# Mutating a minibinder against a GntR-type protein

The target is a bacterial HTH gntR-type domain-containing protein.

Target sequence: MILTIDSHSGVPVYRQIMNQIRQQVLTEQLKEGEQIEHVRNLAGRLKVNPMTVSKAYGYLEMEGILKRQRGIGLFIAKIEKSEKRRLKMEMLEKSMKRLVLLAIQMGLEEEEAGDLFLKYYRIYNSREGVLEE

Starting binder, the first reference: EELSDEEMIEEFKEFLKDMAKILRDKYGYDPKTIREILKDFLEDDLDAFGEDVAEKRFKYFDEFFSYLEQ

Predicted structure:
């Protein structure tokens, strides 16, 4: 699990941790049933207070992203397909709004912006298949 | 985020209240069920805190739920 903390972003560190873990679960970089790092280990590696990590993990558990196995730790929860789709779309919509606003500011017409999206969708979708060994 | 031991305890108190409120309001759990859920949380994180901080967290936890379950 790779997390990047930006103490100058204006976003509280625990929320940065939550957002990055949630995204990695929804994109299946963290898979259902995987054990997430213990609070002590993650806090030490990130050089943040263990209460900050504990807080982030607790909220993720309440959201259903993490599931606790008593005496062992926290694991990536099973998320129902419909709920997972909803969460993915919510995240994508937020990013898409920011992208569309930028495209408009740069003077792209609707068709040009659409073509640009499809161009890179095809590039990265094809590239991923070609680069597998 | 660097926190003193005292700041960690105050963060824990606010966190515990917030988590209990979520479990009650969003999920409809009673205080005994909330206590069991959050006790597992505290026990699993025990080794991440110094002994003094860990003892103070459990002390506040017990006091909070003794009051809440009345």
């Amino acid at each position: 699990m790779i997390l990047t903390i930006d103490s100058h972003s204006g976003v509280p560190v625990y929320r940065q941790i939550m957002n990055q873990i949630r995204q990695q679960v929804l994109t299946e970089q963290l898979k259902e049933g995987e054990q997430i790092e213990h609070v002590r280990n993650l806090a030490g590696r990130l050089k943040v207070n263990p209460m900050t990590v504990s807080k982030a993990y607790g909220y993720l558990e309440m959201e259903g992203i993490l599931k606790r196995q008593r005496g062992i730790g926290l694991f990536i929860a099973k998320i129902e397909k419909s709920e997972k789709r909803r969460l993915k779309m919510e995240m994508l919509e937020k990013s898409m709004k920011r992208l569309v606003l930028l495209a408009i500011q740069m003077g792209l017409e609707e068709e040009e912006a659409g073509d640009l999206f499809l161009k890179y969708y095809r590039i990265y979708n094809s590239r991923e298949g070609v680069l597998e060994e | 985020e660097e926190l003193s031991d005292e700041e960690m305890i105050e963060e824990f108190k606010e966190f515990l209240k917030d988590m209990a409120k979520i479990l009650r309001d969003k999920y409809g759990y009673d205080p005994k069920t909330i206590r069991e859920i959050l006790k597992d949380f505290l026990e699993d994180d025990l080794d991440a805190f110094g002994e003094d901080v860990a003892e103070k967290r459990f002390k506040y936890f017990d006091e909070f739920f003794s009051y809440l379950e009345q």

All structures and effects here are computational predictions, and none has been measured in a laboratory.

## Candidate 1

Problem: What does p.Phe41Trp do in the binder's second helix?

Solution: It is computed to be neutral, so the reference stays. Tryptophan adds hydrogen bonds to target Ser54 and trades contact with Gly58 for Met51, without evident net benefit.

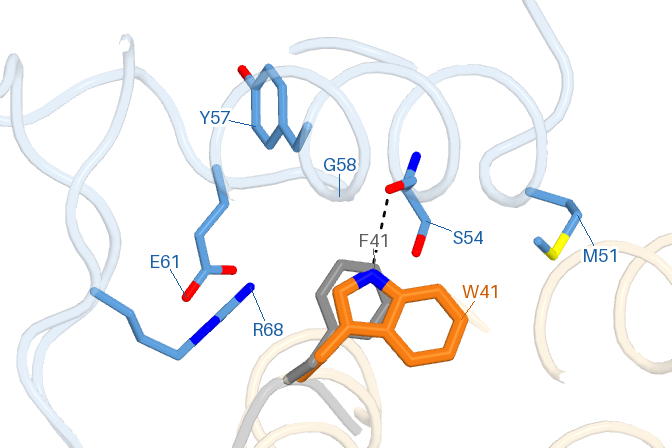
p.Phe41Trp near target Met51, Ser54 and Gly58, with the old side chain gray, the new one orange and target residues blue. Here and below, any dashes link polar atoms that lie close in one sampled model; the discussion ignores those that don't recur across predictions.

## Candidate 2

Problem: How does p.Asp45Glu, a longer acid in the same helix, fare?

Solution: The mutation is computed to be favorable and enters the reference. Glutamate keeps the contact with target Val39 and the hydrogen bond to Ser54. It also rests against that serine, suggesting that the extra methylene improves the fit.

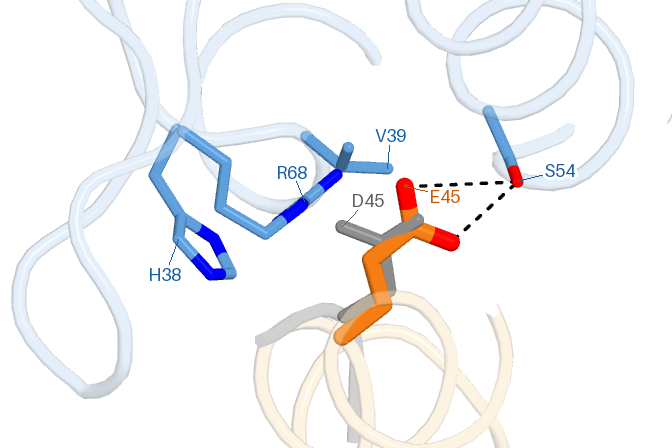
p.Asp45Glu beside target Val39 and Ser54.

## Candidate 3

Problem: What follows from p.Phe15His in the first helix?

Solution: Computed to be favorable, this mutation is carried forward. Histidine retains target Met51, Lys55 and Tyr59 as partners, though here it loses Gly58. A smaller, polar ring may better suit the neighboring lysine and tyrosine.

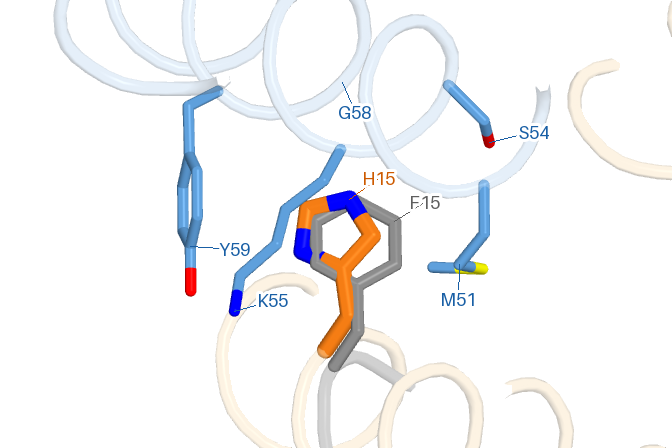
p.Phe15His among target Met51, Lys55, Gly58 and Tyr59.

## Candidate 4

Problem: What happens when p.Asp18Leu removes a charge from the first helix?

Solution: The effect is computed to be strongly unfavorable, and aspartate stays. Leucine still touches target Tyr59 but cannot hydrogen-bond to it, while binder Phe41 loses contact with target Gly58. Neither loss is established as the cause.

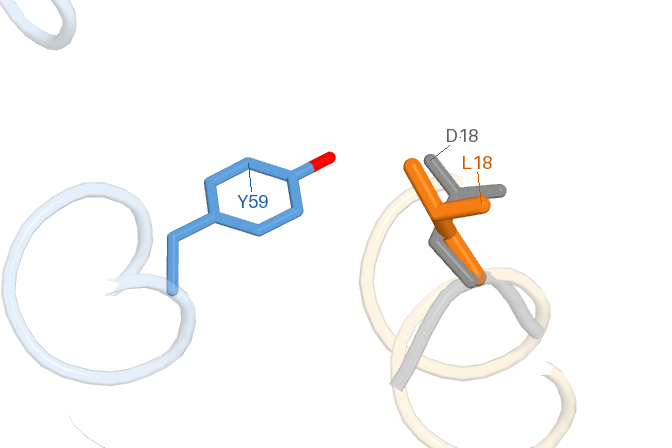
p.Asp18Leu beside target Tyr59.

## Candidate 5

Problem: How does the first helix take p.Phe12Arg?

Solution: Arginine is computed to be highly unfavorable and is dropped. Phenylalanine lies against target Met51, whereas the mutant cannot be placed reliably. A charge probably suits this nonpolar contact poorly.

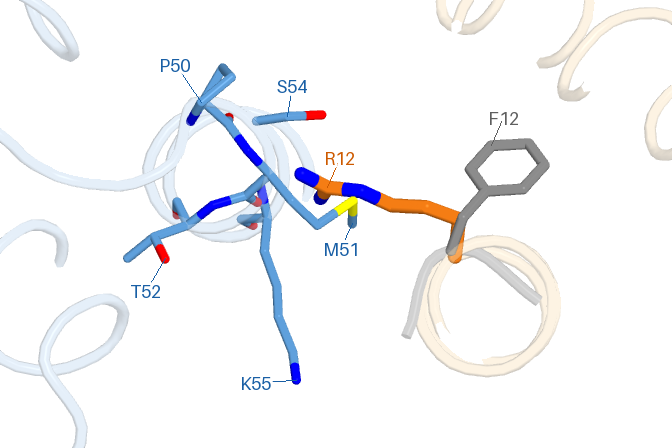
p.Phe12Arg overlaid on the earlier design's pose, near target Met51.

## Candidate 6

Problem: Does p.Lys26Arg, late in the first helix, matter?

Solution: No real difference is computed, and lysine remains. Where lysine grazes target Met62 and Glu63, arginine meets Glu63 and hydrogen-bonds to its backbone. It also approaches target Arg86, whose repulsion may cancel the gain.

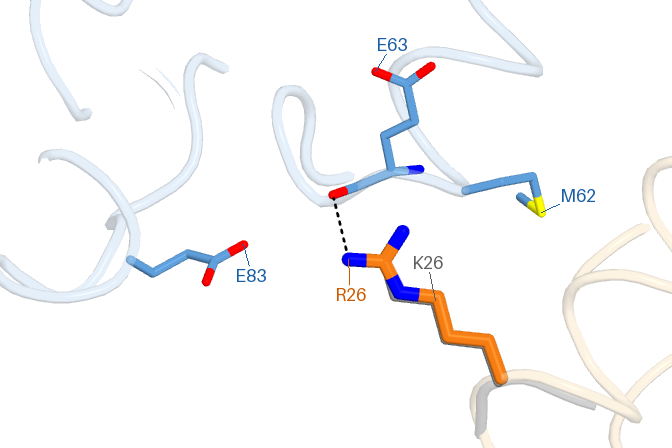
p.Lys26Arg near target Met62 and Glu63.

## Candidate 7

Problem: What comes of p.Leu3Met+p.Phe41Lys, in the opening loop and second helix?

Solution: The pair is computed to be favorable, giving a new reference. Methionine keeps leucine's contact with target Asn49 and adds Met51. Lysine gives up target Gly58 but hydrogen-bonds to the side chain and backbone of Ser54, while lying against the similarly charged Arg68. Either mutation, or both, could supply the benefit.

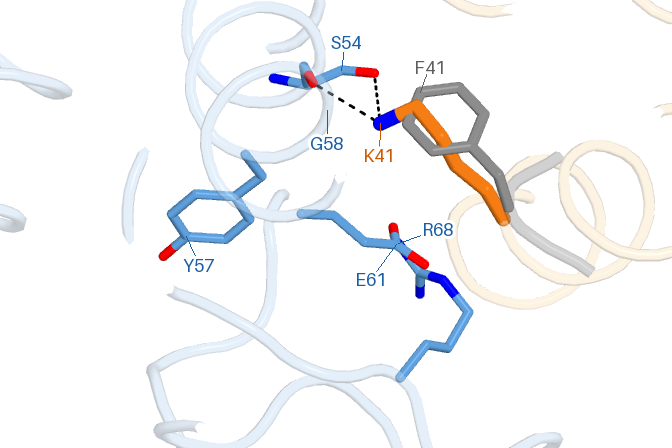
p.Phe41Lys among target Ser54, Gly58 and Arg68.

## Candidate 8

Problem: What does p.Glu1Gln do at the binder's amino terminus?

Solution: It is computed to be neutral and is not kept. Glutamate touches and hydrogen-bonds to target Thr52, while glutamine finds no lasting partner, so this terminal contact seems dispensable.

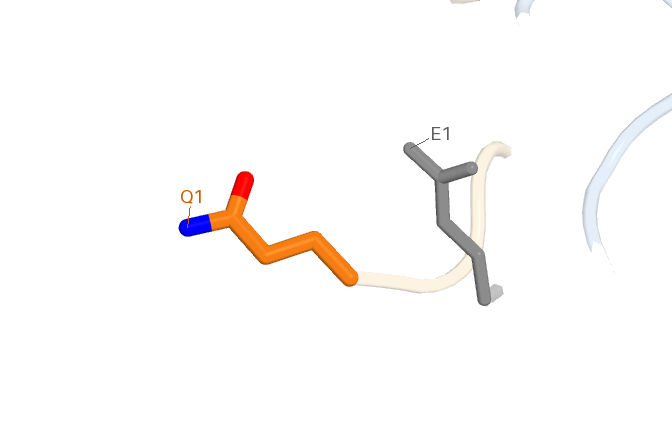
p.Glu1Gln, with the old binder overlaid on the new pose.

## Candidate 9

Problem: How does p.Tyr27Trp, a larger ring in the first helix, compare?

Solution: The computed result matches the reference, which stands. Either ring hydrogen-bonds to the backbone of target Met62. Binder Lys26 loses its own bond to that backbone, apparently at little cost.

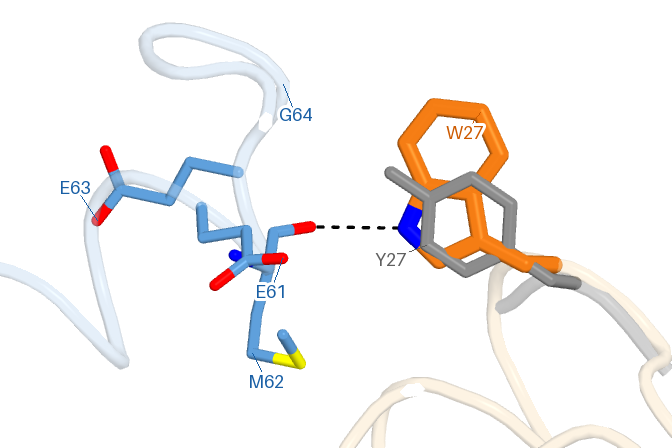
p.Tyr27Trp near target Met62.

## Candidate 10

Problem: What is the effect of p.Glu11Pro+p.Leu23Lys, both in the first helix?

Solution: Together they are computed to be strongly unfavorable and are discarded. Proline loses glutamate's salt bridge to target Lys55 and only brushes Met51, while lysine keeps leucine's contact with Met62. Binder Met3 and Met8 also lose target Met51, and binder His15 loses target Gly58, which it touches in the current reference. Proline may distort the helix, or lysine's charge may suit its nonpolar partner poorly; the pair cannot separate these explanations.

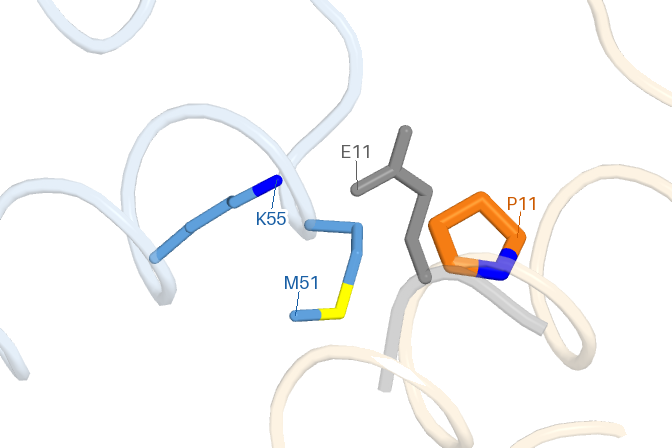
p.Glu11Pro beside target Met51 and Lys55.

## Candidate 11

Problem: Does shortening the terminal acid with p.Glu1Asp matter?

Solution: Little change is computed, so glutamate stays. Aspartate preserves the hydrogen bond to target Thr52, touches Val48 and Asn49, and bonds to the latter's backbone. Extra contacts at a presumably mobile end may be worth little.

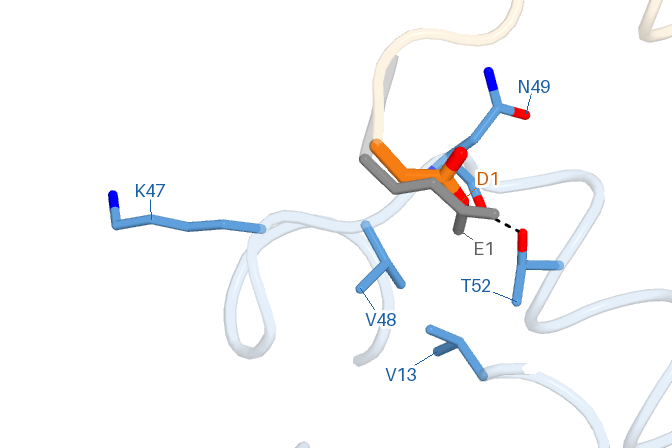
p.Glu1Asp near target Val48, Asn49 and Thr52.

## Candidate 12

Problem: How does the polar substitution p.Met8Gln fare in the first helix?

Solution: Computed to be neutral, it is set aside. Glutamine reaches target Asn49 and Met51 as methionine does, perhaps because their lengths are similar. Binder Lys26 again loses its bond to target Met62.

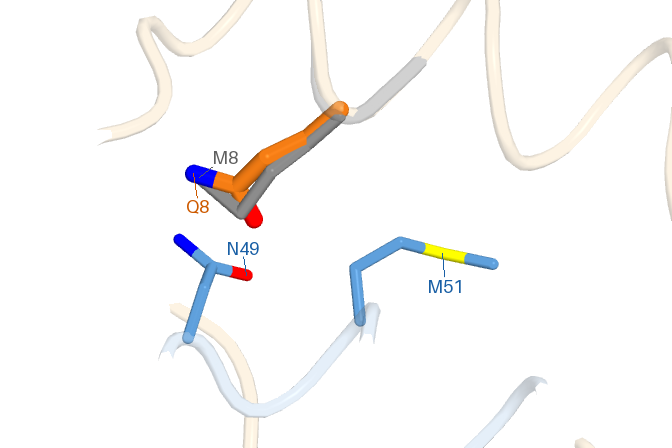
p.Met8Gln beside target Asn49 and Met51.

## Candidate 13

Problem: What does p.Glu45Ser do in the second helix?

Solution: Serine is computed to be unfavorable, and glutamate remains. Contact with target Val39 survives, but the packing and hydrogen bond with Ser54 vanish, suggesting that serine is too short. Elsewhere, target Gly58 meets binder Lys41 instead of His15, and binder Asp47 loses its salt bridge to target Arg40.

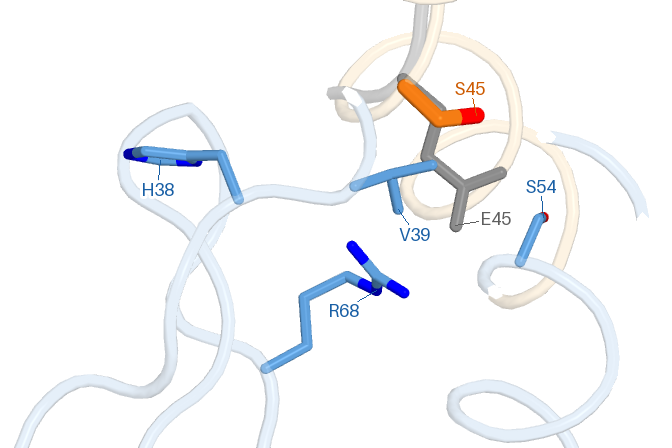
p.Glu45Ser near target Val39 and Ser54.

## Candidate 14

Problem: How does the second helix take p.Asp47Pro near its end?

Solution: The computed effect is negligible, leaving the reference unchanged. Aspartate's hydrogen bond to target His38 and salt bridge to Arg40 give way to a glancing contact with Arg40. These links appear expendable, and a helix end may accommodate proline.

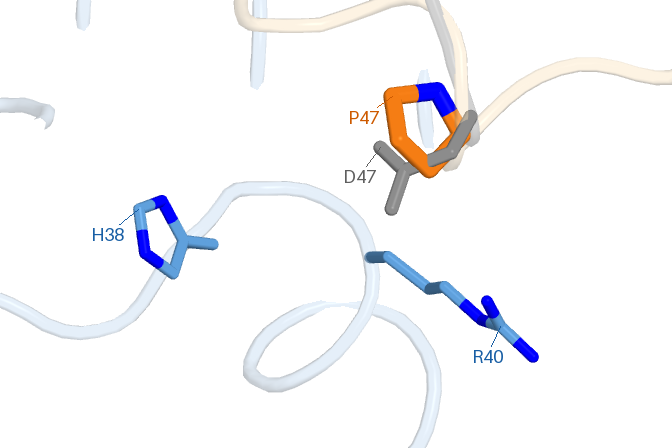
p.Asp47Pro beside target His38 and Arg40.

## Candidate 15

Problem: What follows from p.Glu1Asp+p.Glu45Trp, at the terminus and in the second helix?

Solution: This combination is computed to be highly unfavorable and is dropped. The original glutamates hydrogen-bond to target Thr52 and Ser54, respectively, but the mutant has no dependable placement. Since p.Glu1Asp alone is neutral, tryptophan is the likely cause, perhaps through its bulk.

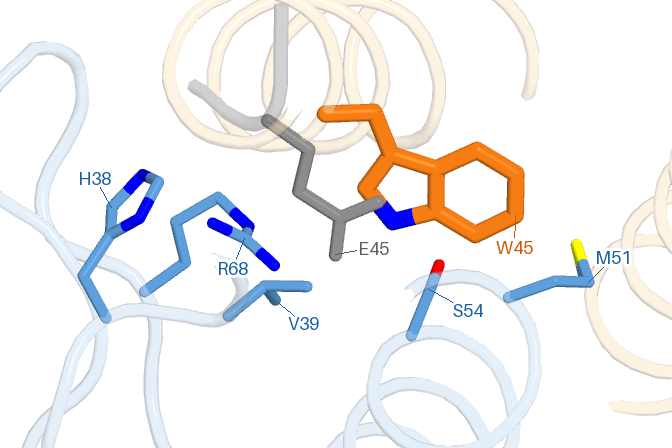
p.Glu45Trp overlaid on the earlier design's pose, near target Val39 and Ser54.

## Candidate 16

Problem: How does p.His15Phe+p.Phe49Met, in the first helix and the loop after the second, compare?

Solution: It is computed to be unfavorable, so neither mutation is kept. Position 15 retains target Met51, Lys55, Gly58 and Tyr59, and position 49 retains Pro50 and Met51. Binder Met19 gains target Tyr59, while binder Met3 and Glu11 lose target Met51. The result agrees with the earlier preference for histidine, but p.Phe49Met may contribute too.

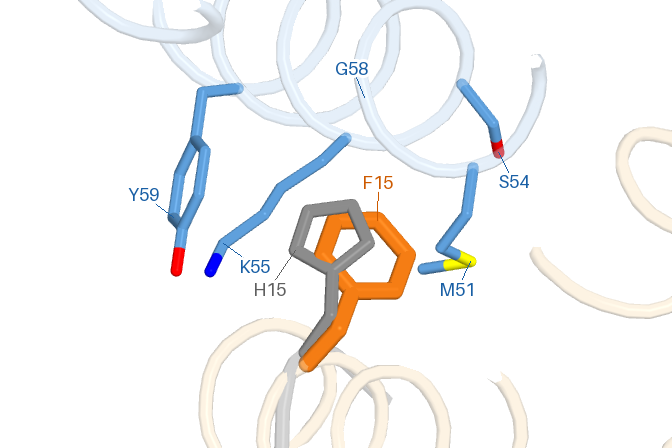
p.His15Phe among target Met51, Lys55, Gly58 and Tyr59.

## Candidate 17

Problem: What happens when p.Met8Ala trims a side chain in the first helix?

Solution: The candidate is computed to be level with the reference, which stays. Alanine loses target Asn49 but still touches Met51, suggesting that length is unimportant here.

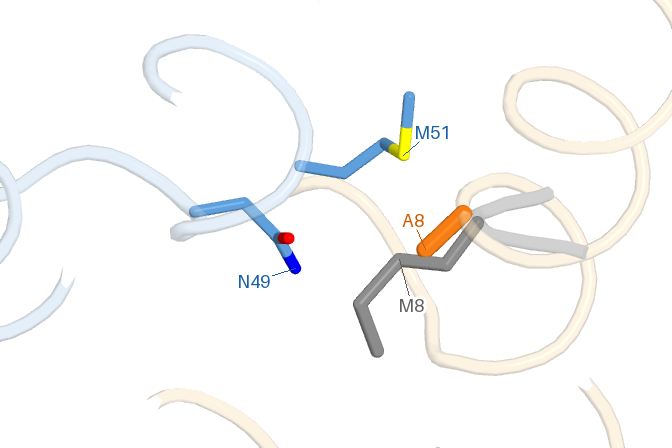
p.Met8Ala near target Asn49 and Met51.

## Candidate 18

Problem: What does p.Asp18Met do in the first helix?

Solution: It is computed to be neutral and is not adopted. Methionine touches target Tyr59 without aspartate's hydrogen bond, while binder Met8 loses target Met51 and binder Asp47 its bridge to target Arg40. Leucine also lacks the Tyr59 bond, so that loss alone cannot explain its large penalty. Methionine's flexible, unbranched chain may fit more easily.

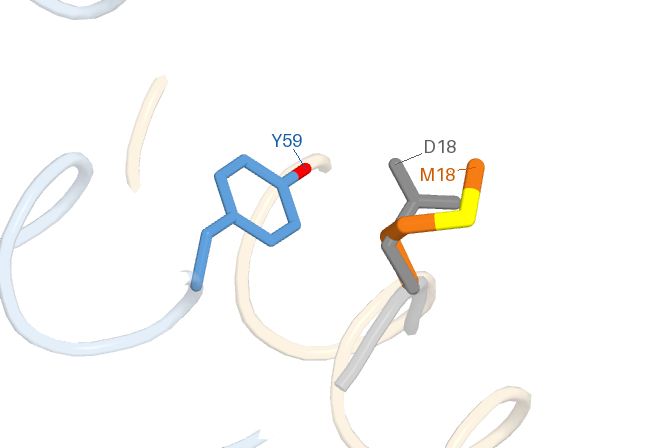
p.Asp18Met beside target Tyr59.

## The resulting design

Candidate 7 is the best overall. It carries p.Leu3Met+p.Phe15His+p.Phe41Lys+p.Asp45Glu and is computed to be far more favorable than the start, with a confidently predicted interface.

Final sequence: EEMSDEEMIEEFKEHLKDMAKILRDKYGYDPKTIREILKDKLEDELDAFGEDVAEKRFKYFDEFFSYLEQ

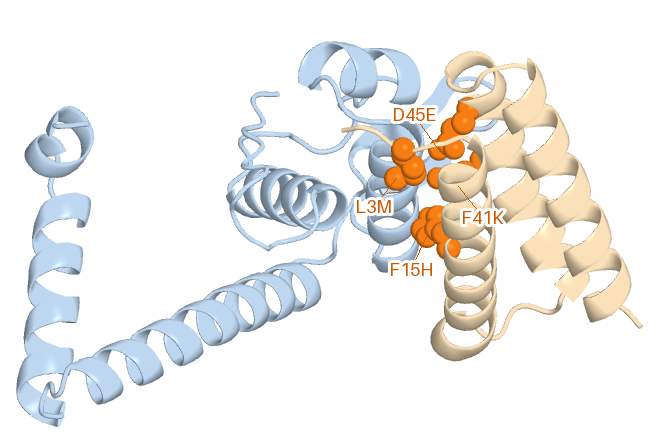
The final complex, with the target pale blue, the binder pale orange and side chains that differ from the start as orange spheres.

## What this target wants

The predictions favor nonpolar cover for target Met51, supplied by binder Met3, Phe12 and Phe49, and for target Met62, supplied by binder Met19, Ile22 and Leu23. Histidine is preferred to phenylalanine at binder position 15. At 45, glutamate appears to have the reach and polarity for target Ser54, which binder Lys41 also engages, although lysine's benefit is seen only together with Met3.

Binder Glu11, Asp40 and Asp44 form modelled salt bridges with target Lys55, Arg70 and Arg68, respectively, but none is tested alone. Binder positions 1, 8, 26, 27 and 47 tolerate the single substitutions tried, and 18 accepts aspartate or methionine.

In the binder, the predictions argue against arginine at 12, leucine at 18, serine and probably tryptophan at 45, and the pairs p.Glu11Pro+p.Leu23Lys and p.His15Phe+p.Phe49Met.